# A nanobody against a bacterial DUF433 protein

The starting design is a 125-residue nanobody that meets its target, a bacterial DUF433 domain-containing protein, with all three CDR loops.

Target sequence: MQLEDAVWVDPGRMSGVPCFRGTRLPVQQLFDWIEDGVPLDEFLRDFQVDRRAATAVLRAGASAVCAAATRDPNCSADS

Starting nanobody: QVQLQESGGGLVQAGGSLRLSCAASGRVRGLWAVGWFRKAPGKEREFVAAIDLFLGDIYYADSVKGRFAFSRDNAKNTVYLQMNSLKPEDTAVYYCVAADVNNDDDDPFGDLAYWGQGTQVTVSS

The two are predicted to dock like this:
């Protein structure tokens, strides 16, 4: 699943913050809950998020870290 | 899956104050907004106040702005409506309402929202 299939942005939805597509759930919530120690499966069930969508967001985040740390915009994280 | 229970209603003289509570139970993690509506006899149900639970923005109807204050206690899954400087026209049944993140309706507090049973507020002159 591509990031564009998992996330949507609209100025009239949640003040323009990115949300999981089809919802008003900010994608930042995935990171906040995992950081607080909530297992991914619990997050997916509680918010009714497709695992493929959550994985797309996590992979994009990892690639962003990779690109920033290596100063290579083509850097991407595997797994 | 979410139950809402209002409390704190009653009879009060004009100029008085009341504090309404709404306790949420069940799958509360999926809520993105909580608010208050009121219904008076012979009038349409009207919006009073609401909060966006993720962004923290609070909204008030013009008729209550400056007199009512919305707050929340996340540890108790409870929101409050402090009603000051009450007027006879504030007399109504006050309903707590909550919206789920998976409800992308243009009206977040429509048919797919969770509604409480209501609490009566009566303001005498």
């Amino acid at each position: 699943m591509q990031l564009e299939d998992a996330v949507w942005v609209d100025p009239g939805r949640m003040s323009g913050v990115p949300c999981f597509r089809g919802t008003r759930l900010p994608v930042q919530q995935l990171f906040d809950w995992i950081e607080d120690g909530v297992p991914l499966d619990e997050f997916l069930r509680d918010f009714q998020v497709d695992r493929r969508a959550a994985t797309a967001v996590l992979r994009a985040g990892a690639s962003a870290v990779c690109a920033a740390a290596t100063r290579d915009p083509n850097c991407s994280a595997d797994s | 899956q979410v139950q809402l229970q209002e409390s704190g209603g009653g009879l009060v003289q004009a100029g008085g104050s009341l504090r309404l509570s709404c306790a949420a139970s069940g799958r509360v993690r999926g809520l993105w907004a909580v608010g208050w509506f009121r219904k008076a006899p012979g009038k349409e149900r009207e919006f009073v106040a609401a909060i966006d639970l993720f962004l923290g923005d609070i909204y008030y109807a013009d008729s209550v702005k400056g007199r009512f204050a919305f707050s929340r206690d996340n540890a108790k899954n409870t929101v409050y409506l402090q009603m000051n400087s009450l007027k006879p026209e504030d007399t109504a049944v006050y309903y707590c309402v909550a919206a789920d993140v998976n409800n992308d309706d243009d009206d977040p507090f429509g048919d797919l929202a969770y509604w409480g049973q209501g609490t009566q507020v009566t303001v005498s002159s």

Numbering runs sequentially along each chain, with no antibody scheme applied. Every structure and every effect on binding here is computed, not measured.

CDR1 reaches the target's helical residues Trp33 and Asp46, CDR2 gathers around its Met14, and CDR3 runs along the loop bearing its Arg24 and Leu25. Each trial makes substitutions in the template, the best nanobody so far, and is compared with it.

## Around the target's Met14 and Asp46

The first trial combines p.Trp32Asp in CDR1 with p.Asn103Tyr in CDR3. Trp32 lies against the target's Met14 and Arg24, while Asn103 only grazes Arg24. The variant is a poorer predicted binder and cannot be placed reliably. Aspartate might pair with arginine, but it probably cannot replace the broad surface of an indole ring. The tyrosine may also contribute.

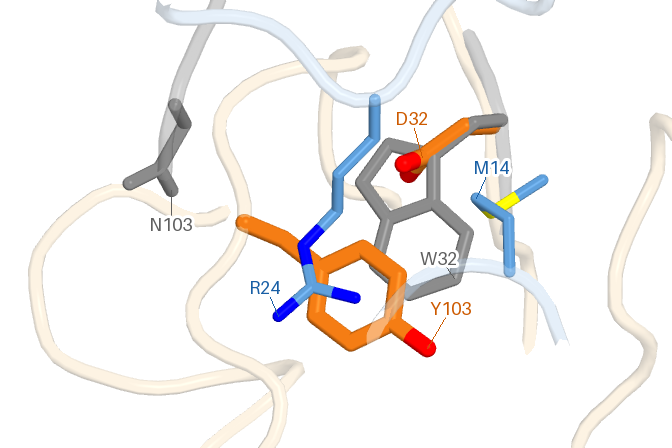
The substitutions p.Trp32Asp and p.Asn103Tyr, laid onto the template's pose near the target's Met14 and Arg24, with old side chains gray, new ones orange and target residues blue. The close-ups each come from a single predicted structure, whose polar contacts are dashed; the description keeps to bonds found in a majority of the models.

Next come p.Arg27His and p.Phe54Leu. Arg27 hydrogen-bonds to the backbone of the target's Asp46, and Phe54 nestles among its Met14, Leu25, Pro26 and Gln29. The predicted effect is negative. No dependable pose emerges, though leucine may cover this largely nonpolar patch less well than a flat ring does.

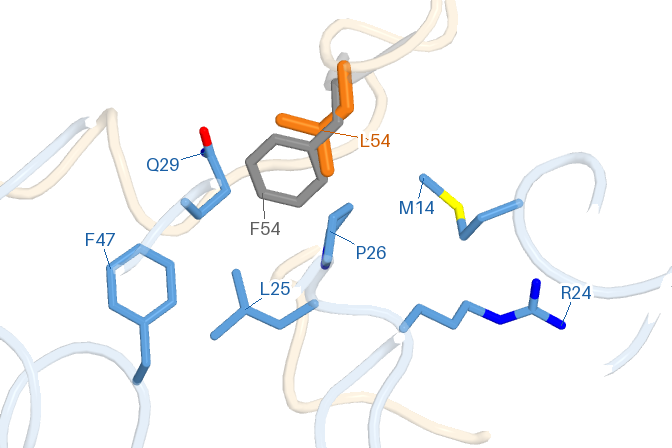
The substitution p.Phe54Leu beside the target's Met14, Leu25, Pro26 and Gln29.

The third trial brings together p.Arg29Val, p.Asp52Asn and p.Val101Ile. Arg29 rests on the target's Trp33 and Asp46 and forms salt bridges with Glu42 and Asp46. Asp52 touches the target's Met14, while Val101 touches its Leu25 and bonds backbone to backbone with Arg24. The modelled interaction gets stronger, and this variant becomes the template. Val29 gives up the salt bridges but adds the target's Phe47, and Asn52 stays on Met14. Ile101 keeps the backbone bond and now lies against the target's Arg24, Leu25 and Phe47. Better burial of Phe47 is a plausible cause, although no one substitution can be credited.

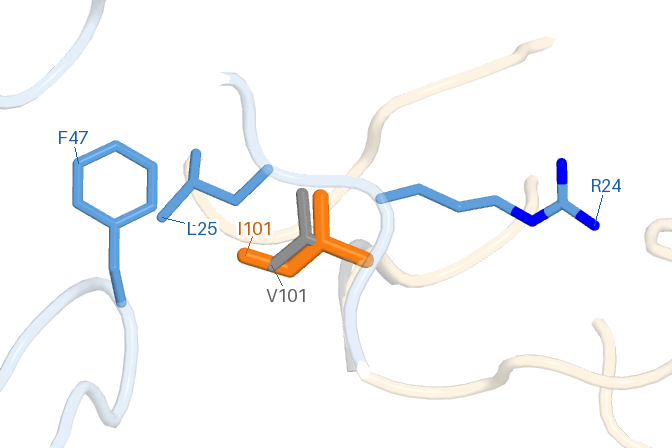
The substitution p.Val101Ile with the target's Arg24, Leu25 and Phe47.

## The Leu25–Phe47 patch and the CDR2 face

Trial 4 pairs p.Asn52His, at the contact with the target's Met14, with p.Ile101Phe, at the contact with its Arg24, Leu25 and Phe47. A large predicted loss follows, and the nanobody's position becomes uncertain. Either ring could be too bulky for its site.

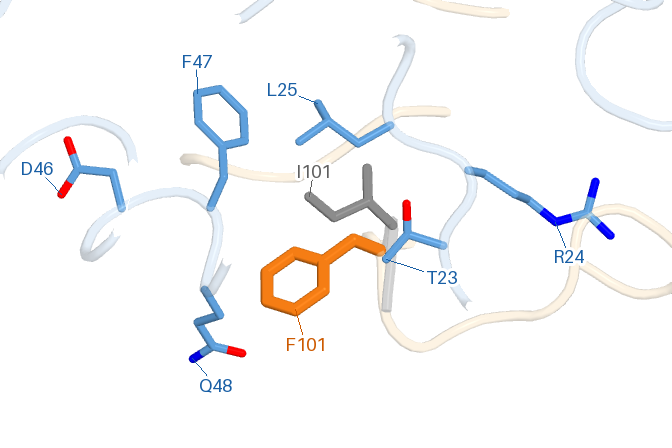
The substitution p.Ile101Phe, laid onto the template's pose near the target's Arg24, Leu25 and Phe47.

In trial 5, p.Ile101Lys alters the same contact, and p.Asp57Glu changes a CDR2 residue that just brushes the target's Ser15. This is a much poorer predicted binder, without a trustworthy pose. Lysine is the likelier cause, since it would bring a positive charge onto nonpolar side chains and close to the target's Arg24.

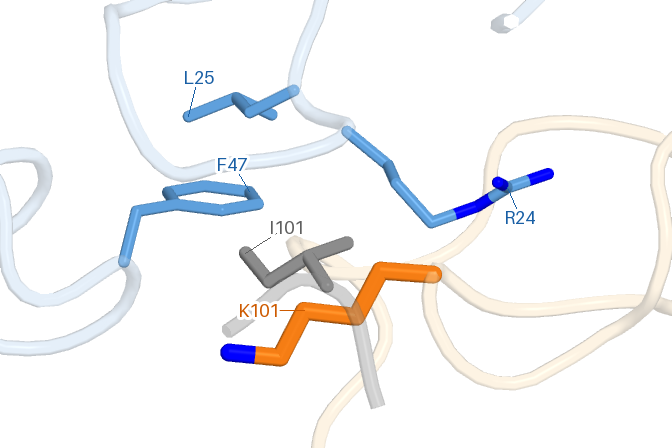
The substitution p.Ile101Lys beside the target's Arg24, Leu25 and Phe47.

Trial 6 reworks CDR2 with p.Asn52Tyr, p.Phe54Asn and p.Asp57Gly. Asn52 and Phe54 both touch the target's Met14, Phe54 extends to Leu25, Pro26 and Gln29, and Asp57 skims Ser15. The modelled interaction gets far weaker, and no binding mode is well supported. A small amide is probably a poor substitute for the phenyl ring, though crowding by tyrosine or a loop loosened by glycine could also matter.

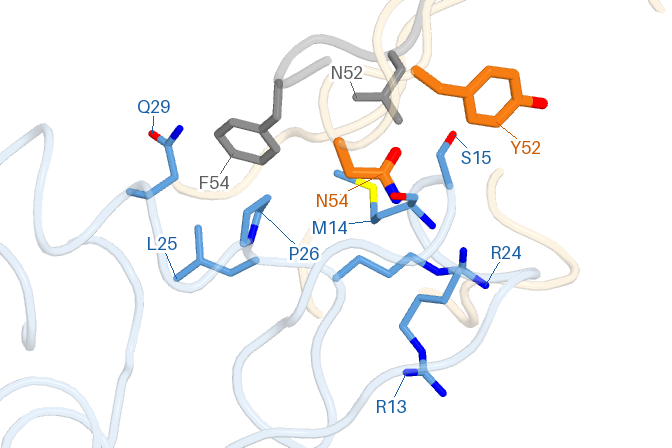
The substitutions p.Phe54Asn and p.Asn52Tyr, laid onto the template's pose near the target's Met14, Leu25, Pro26 and Gln29.

## The target's Asp46–Gln48 segment and Arg24 loop

Trial 7 applies p.Arg27His, this time with p.Asn102Thr. Arg27 bonds to the backbone of the target's Asp46, and Asn102 bonds to its Gln48. The result is a predicted gain and a new template. His27 preserves the hydrogen bond and also leans against Asp46, whereas Thr102 loses its bond and only brushes the target's Gly22 and Thr23. The compact ring may fit more closely than arginine. Its presence here suggests that p.Phe54Leu is the liability in trial 2, although the templates differ.

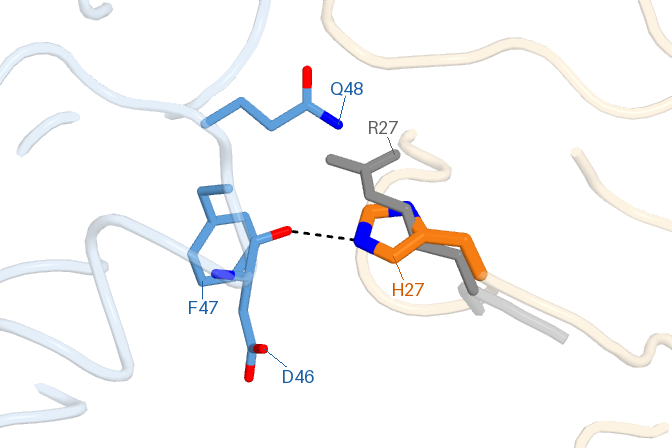
The substitution p.Arg27His near the target's Asp46, Phe47 and Gln48.

Trial 8 introduces p.Leu55Val, p.Ile101Gln and p.Asp104Ser. Leu55 touches the target's Met14, Ile101 its Arg24, Leu25 and Phe47, and Asp104 its Trp8. The predicted effect is strongly negative. Gln101 hydrogen-bonds with the target's Arg24 but leaves Leu25 and Phe47, and Ser104 leaves Trp8. Val55 adds the target's Val17, and the nanobody's Asp57 gains a bond to Ser15. The new polar contacts apparently do not make up for the lost nonpolar ones.

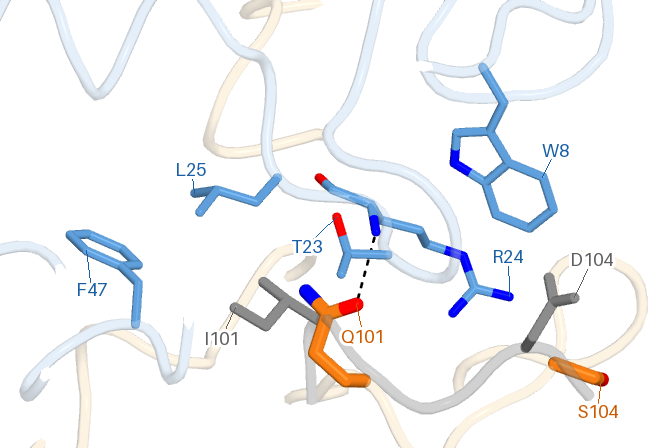
The substitutions p.Ile101Gln and p.Asp104Ser among the target's Trp8, Arg24, Leu25 and Phe47.

Two starting residues return in trial 9, through p.Val29Arg and p.Ile101Val. In this template Val29 touches the target's Asp46, and Ile101 still spans Arg24, Leu25 and Phe47. The variant is a poorer predicted binder. Arg29 recovers its salt bridges and its contact with the target's Trp33, but Val101, one carbon shorter, no longer reaches Phe47. This supports the inference that covering Phe47 matters more than those charge pairs.

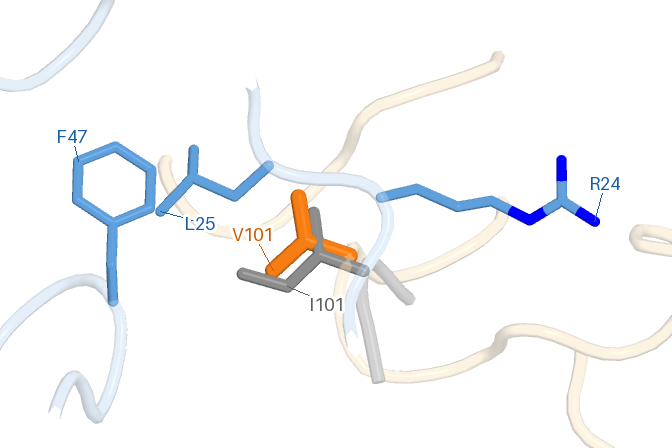
The substitution p.Ile101Val with the target's Arg24, Leu25 and Phe47.

Trial 10 makes p.Trp32Tyr, where the old ring lies on the target's Met14 and Arg24, and p.Asp104Val, where the old side chain meets its Trp8. Predicted binding is essentially unchanged, and the template stays. Tyr32 keeps both contacts and adds a hydrogen bond to Arg24, while Val104 touches the target's Trp8 and Thr23. Another aromatic residue seems acceptable at position 32, unless opposing effects cancel.

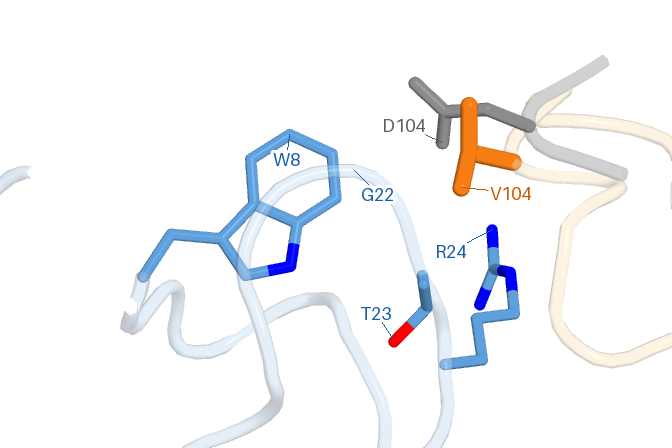
The substitution p.Asp104Val beside the target's Trp8 and Thr23.

## Between the target's Met14 and Phe47

In trial 11, p.Leu55Trp changes a contact with the target's Met14, and p.Ile101Thr the contact with its Arg24, Leu25 and Phe47. The modelled interaction weakens. Trp55 spreads onto the target's Val17 and Pro26, and Thr102 meets its Gln48. However, Asn52 loses Met14, and Asn103 loses the backbone bond it makes to Arg24 in the template. Thr101 retains its own backbone bond and the Leu25 contact but misses Phe47, probably because it is shorter and more polar than isoleucine.

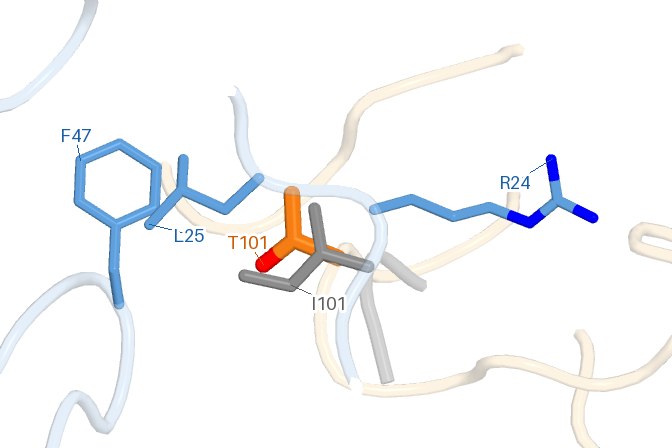
The substitution p.Ile101Thr with the target's Arg24, Leu25 and Phe47.

Trial 12 combines p.Phe54Tyr, p.Ile101Ser and p.Asp105Glu. Phe54, besides its earlier partners, now shares the target's Phe47 with Ile101, while Asp105 lightly touches Arg24. The predicted loss is large, and the pose is unreliable. Serine would remove most of the nonpolar surface at position 101, and tyrosine's hydroxyl might be buried without a partner.

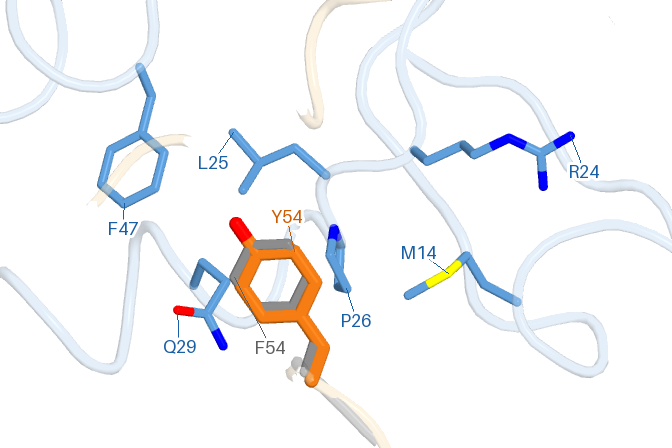
The substitution p.Phe54Tyr among the target's Met14, Leu25, Pro26 and Phe47.

Trial 13 places charges with p.Leu55Glu and p.Thr102Arg. Leu55 rests on the target's Met14, and Thr102 makes glancing contact with its Gly22 and Thr23. The predicted effect is sharply negative, leaving no credible placement. A carboxylate beside methionine would be costly to strip of water, and the new arginine might be repelled by the target's Arg24.

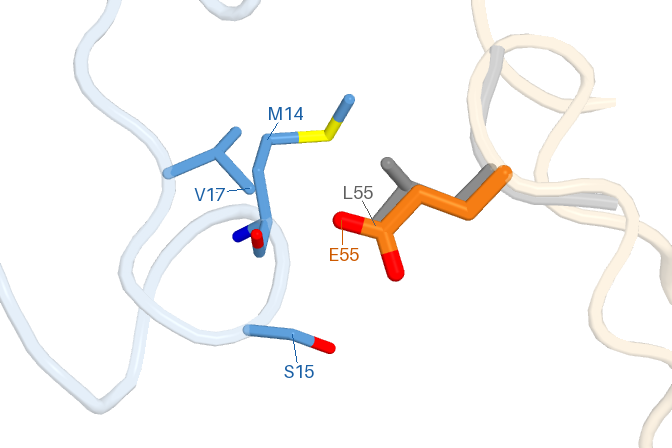
The substitution p.Leu55Glu, laid onto the template's pose near the target's Met14, Ser15 and Val17.

## Along CDR3

Trial 14 makes p.Asp104Tyr and p.Asp105Glu. Asp104 contacts the target's Trp8, and Asp105 grazes its Arg24. The variant is a far poorer predicted binder. Yet Tyr104 lies against the target's Trp8 and Gly22 and bonds through its backbone to Arg13, while the backbone of Glu105 bonds to Arg24. These contacts do not explain the loss.

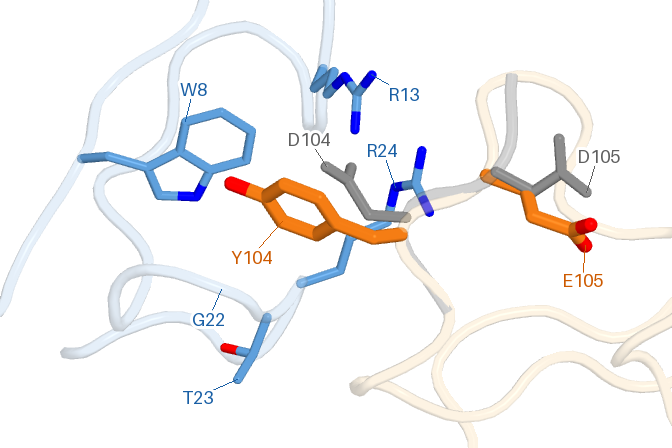
The substitutions p.Asp104Tyr and p.Asp105Glu near the target's Trp8, Arg13, Gly22 and Arg24.

Trial 15 joins p.Thr102Tyr with p.Asn103Asp. Thr102 sits at the fringe of the target's Gly22 and Thr23, and Asn103 bonds through its backbone to Arg24. The predicted effect is positive, and both substitutions enter the template. Tyr102 lies against the target's Thr23 and Gln48 and hydrogen-bonds to the backbone of Phe47 and Gln48. Asp103 keeps its backbone bond. The tyrosine plausibly fills an underused space, and the added negative charge may complement Arg24.

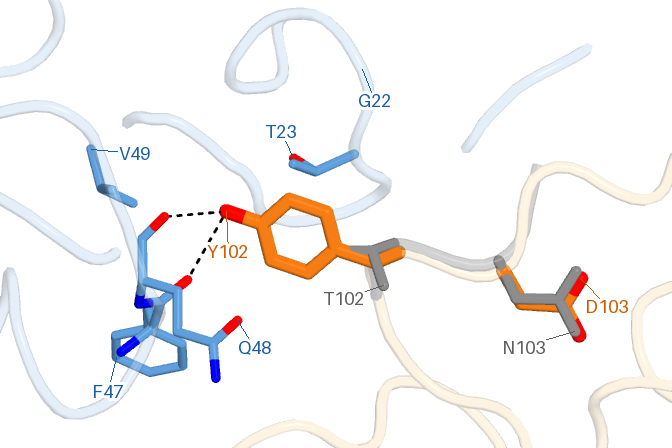
The substitutions p.Thr102Tyr and p.Asn103Asp near the target's Thr23, Phe47 and Gln48.

Trial 16 applies p.Asp57Ser, at the faint contact with the target's Ser15, and p.Ile101Trp, at the contact with its Arg24, Leu25 and Phe47. The modelled interaction becomes much weaker, and the pose is again in doubt. Like phenylalanine, tryptophan is probably too large for position 101.

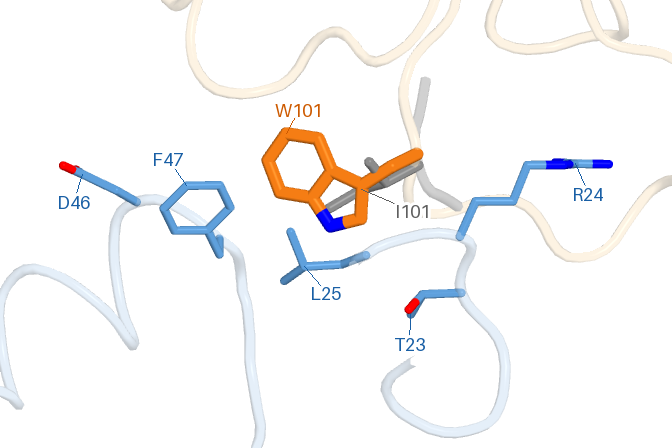
The substitution p.Ile101Trp near the target's Arg24, Leu25 and Phe47.

## The resulting complex

The best design comes from trial 15 and carries p.Arg27His, p.Arg29Val, p.Asp52Asn, p.Val101Ile, p.Asn102Tyr and p.Asn103Asp. It is a far better predicted binder than the start, although its interface is modelled with only moderate confidence.

Final nanobody: QVQLQESGGGLVQAGGSLRLSCAASGHVVGLWAVGWFRKAPGKEREFVAAINLFLGDIYYADSVKGRFAFSRDNAKNTVYLQMNSLKPEDTAVYYCVAADIYDDDDDPFGDLAYWGQGTQVTVSS

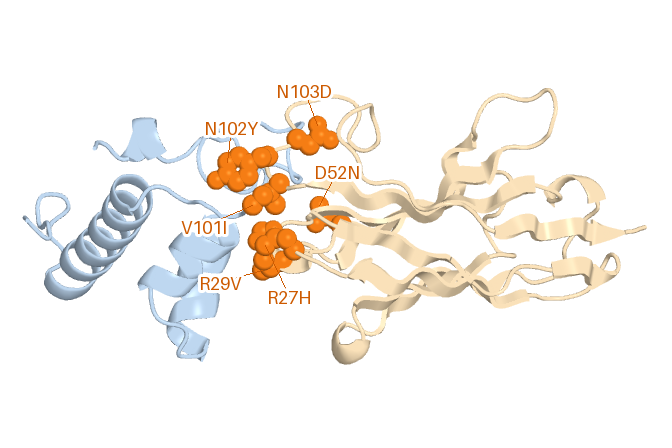
The whole final complex, with the target pale blue, the nanobody pale orange and side chains that differ from the start as orange spheres.

## What the target asks of a binder

The predictions favor close nonpolar cover of the target's Met14, Leu25 and Phe47, edged by backbone hydrogen bonds. Because substitutions are always combined, preferences at single positions remain inferences.

At nanobody position 101 they favor isoleucine, which reaches the target's Phe47 while its backbone bonds to Arg24. Smaller, polar, charged and aromatic replacements all accompany predicted losses. Around the target's Met14, they favor phenylalanine at 54, tryptophan or tyrosine at 32, leucine at 55 and a compact residue such as asparagine at 52. His27 and Val29 suit the surface around the target's Asp46. Tyr102 suits the backbone of its Phe47 and Gln48, while the nanobody's Asp103 and Asp105 bond through their backbones to Arg24.

The changes to avoid are rings at 52 or 101, acidic residues at 32 or 55, arginine at 102, and any trade of central nonpolar contact for extra hydrogen bonds or salt bridges.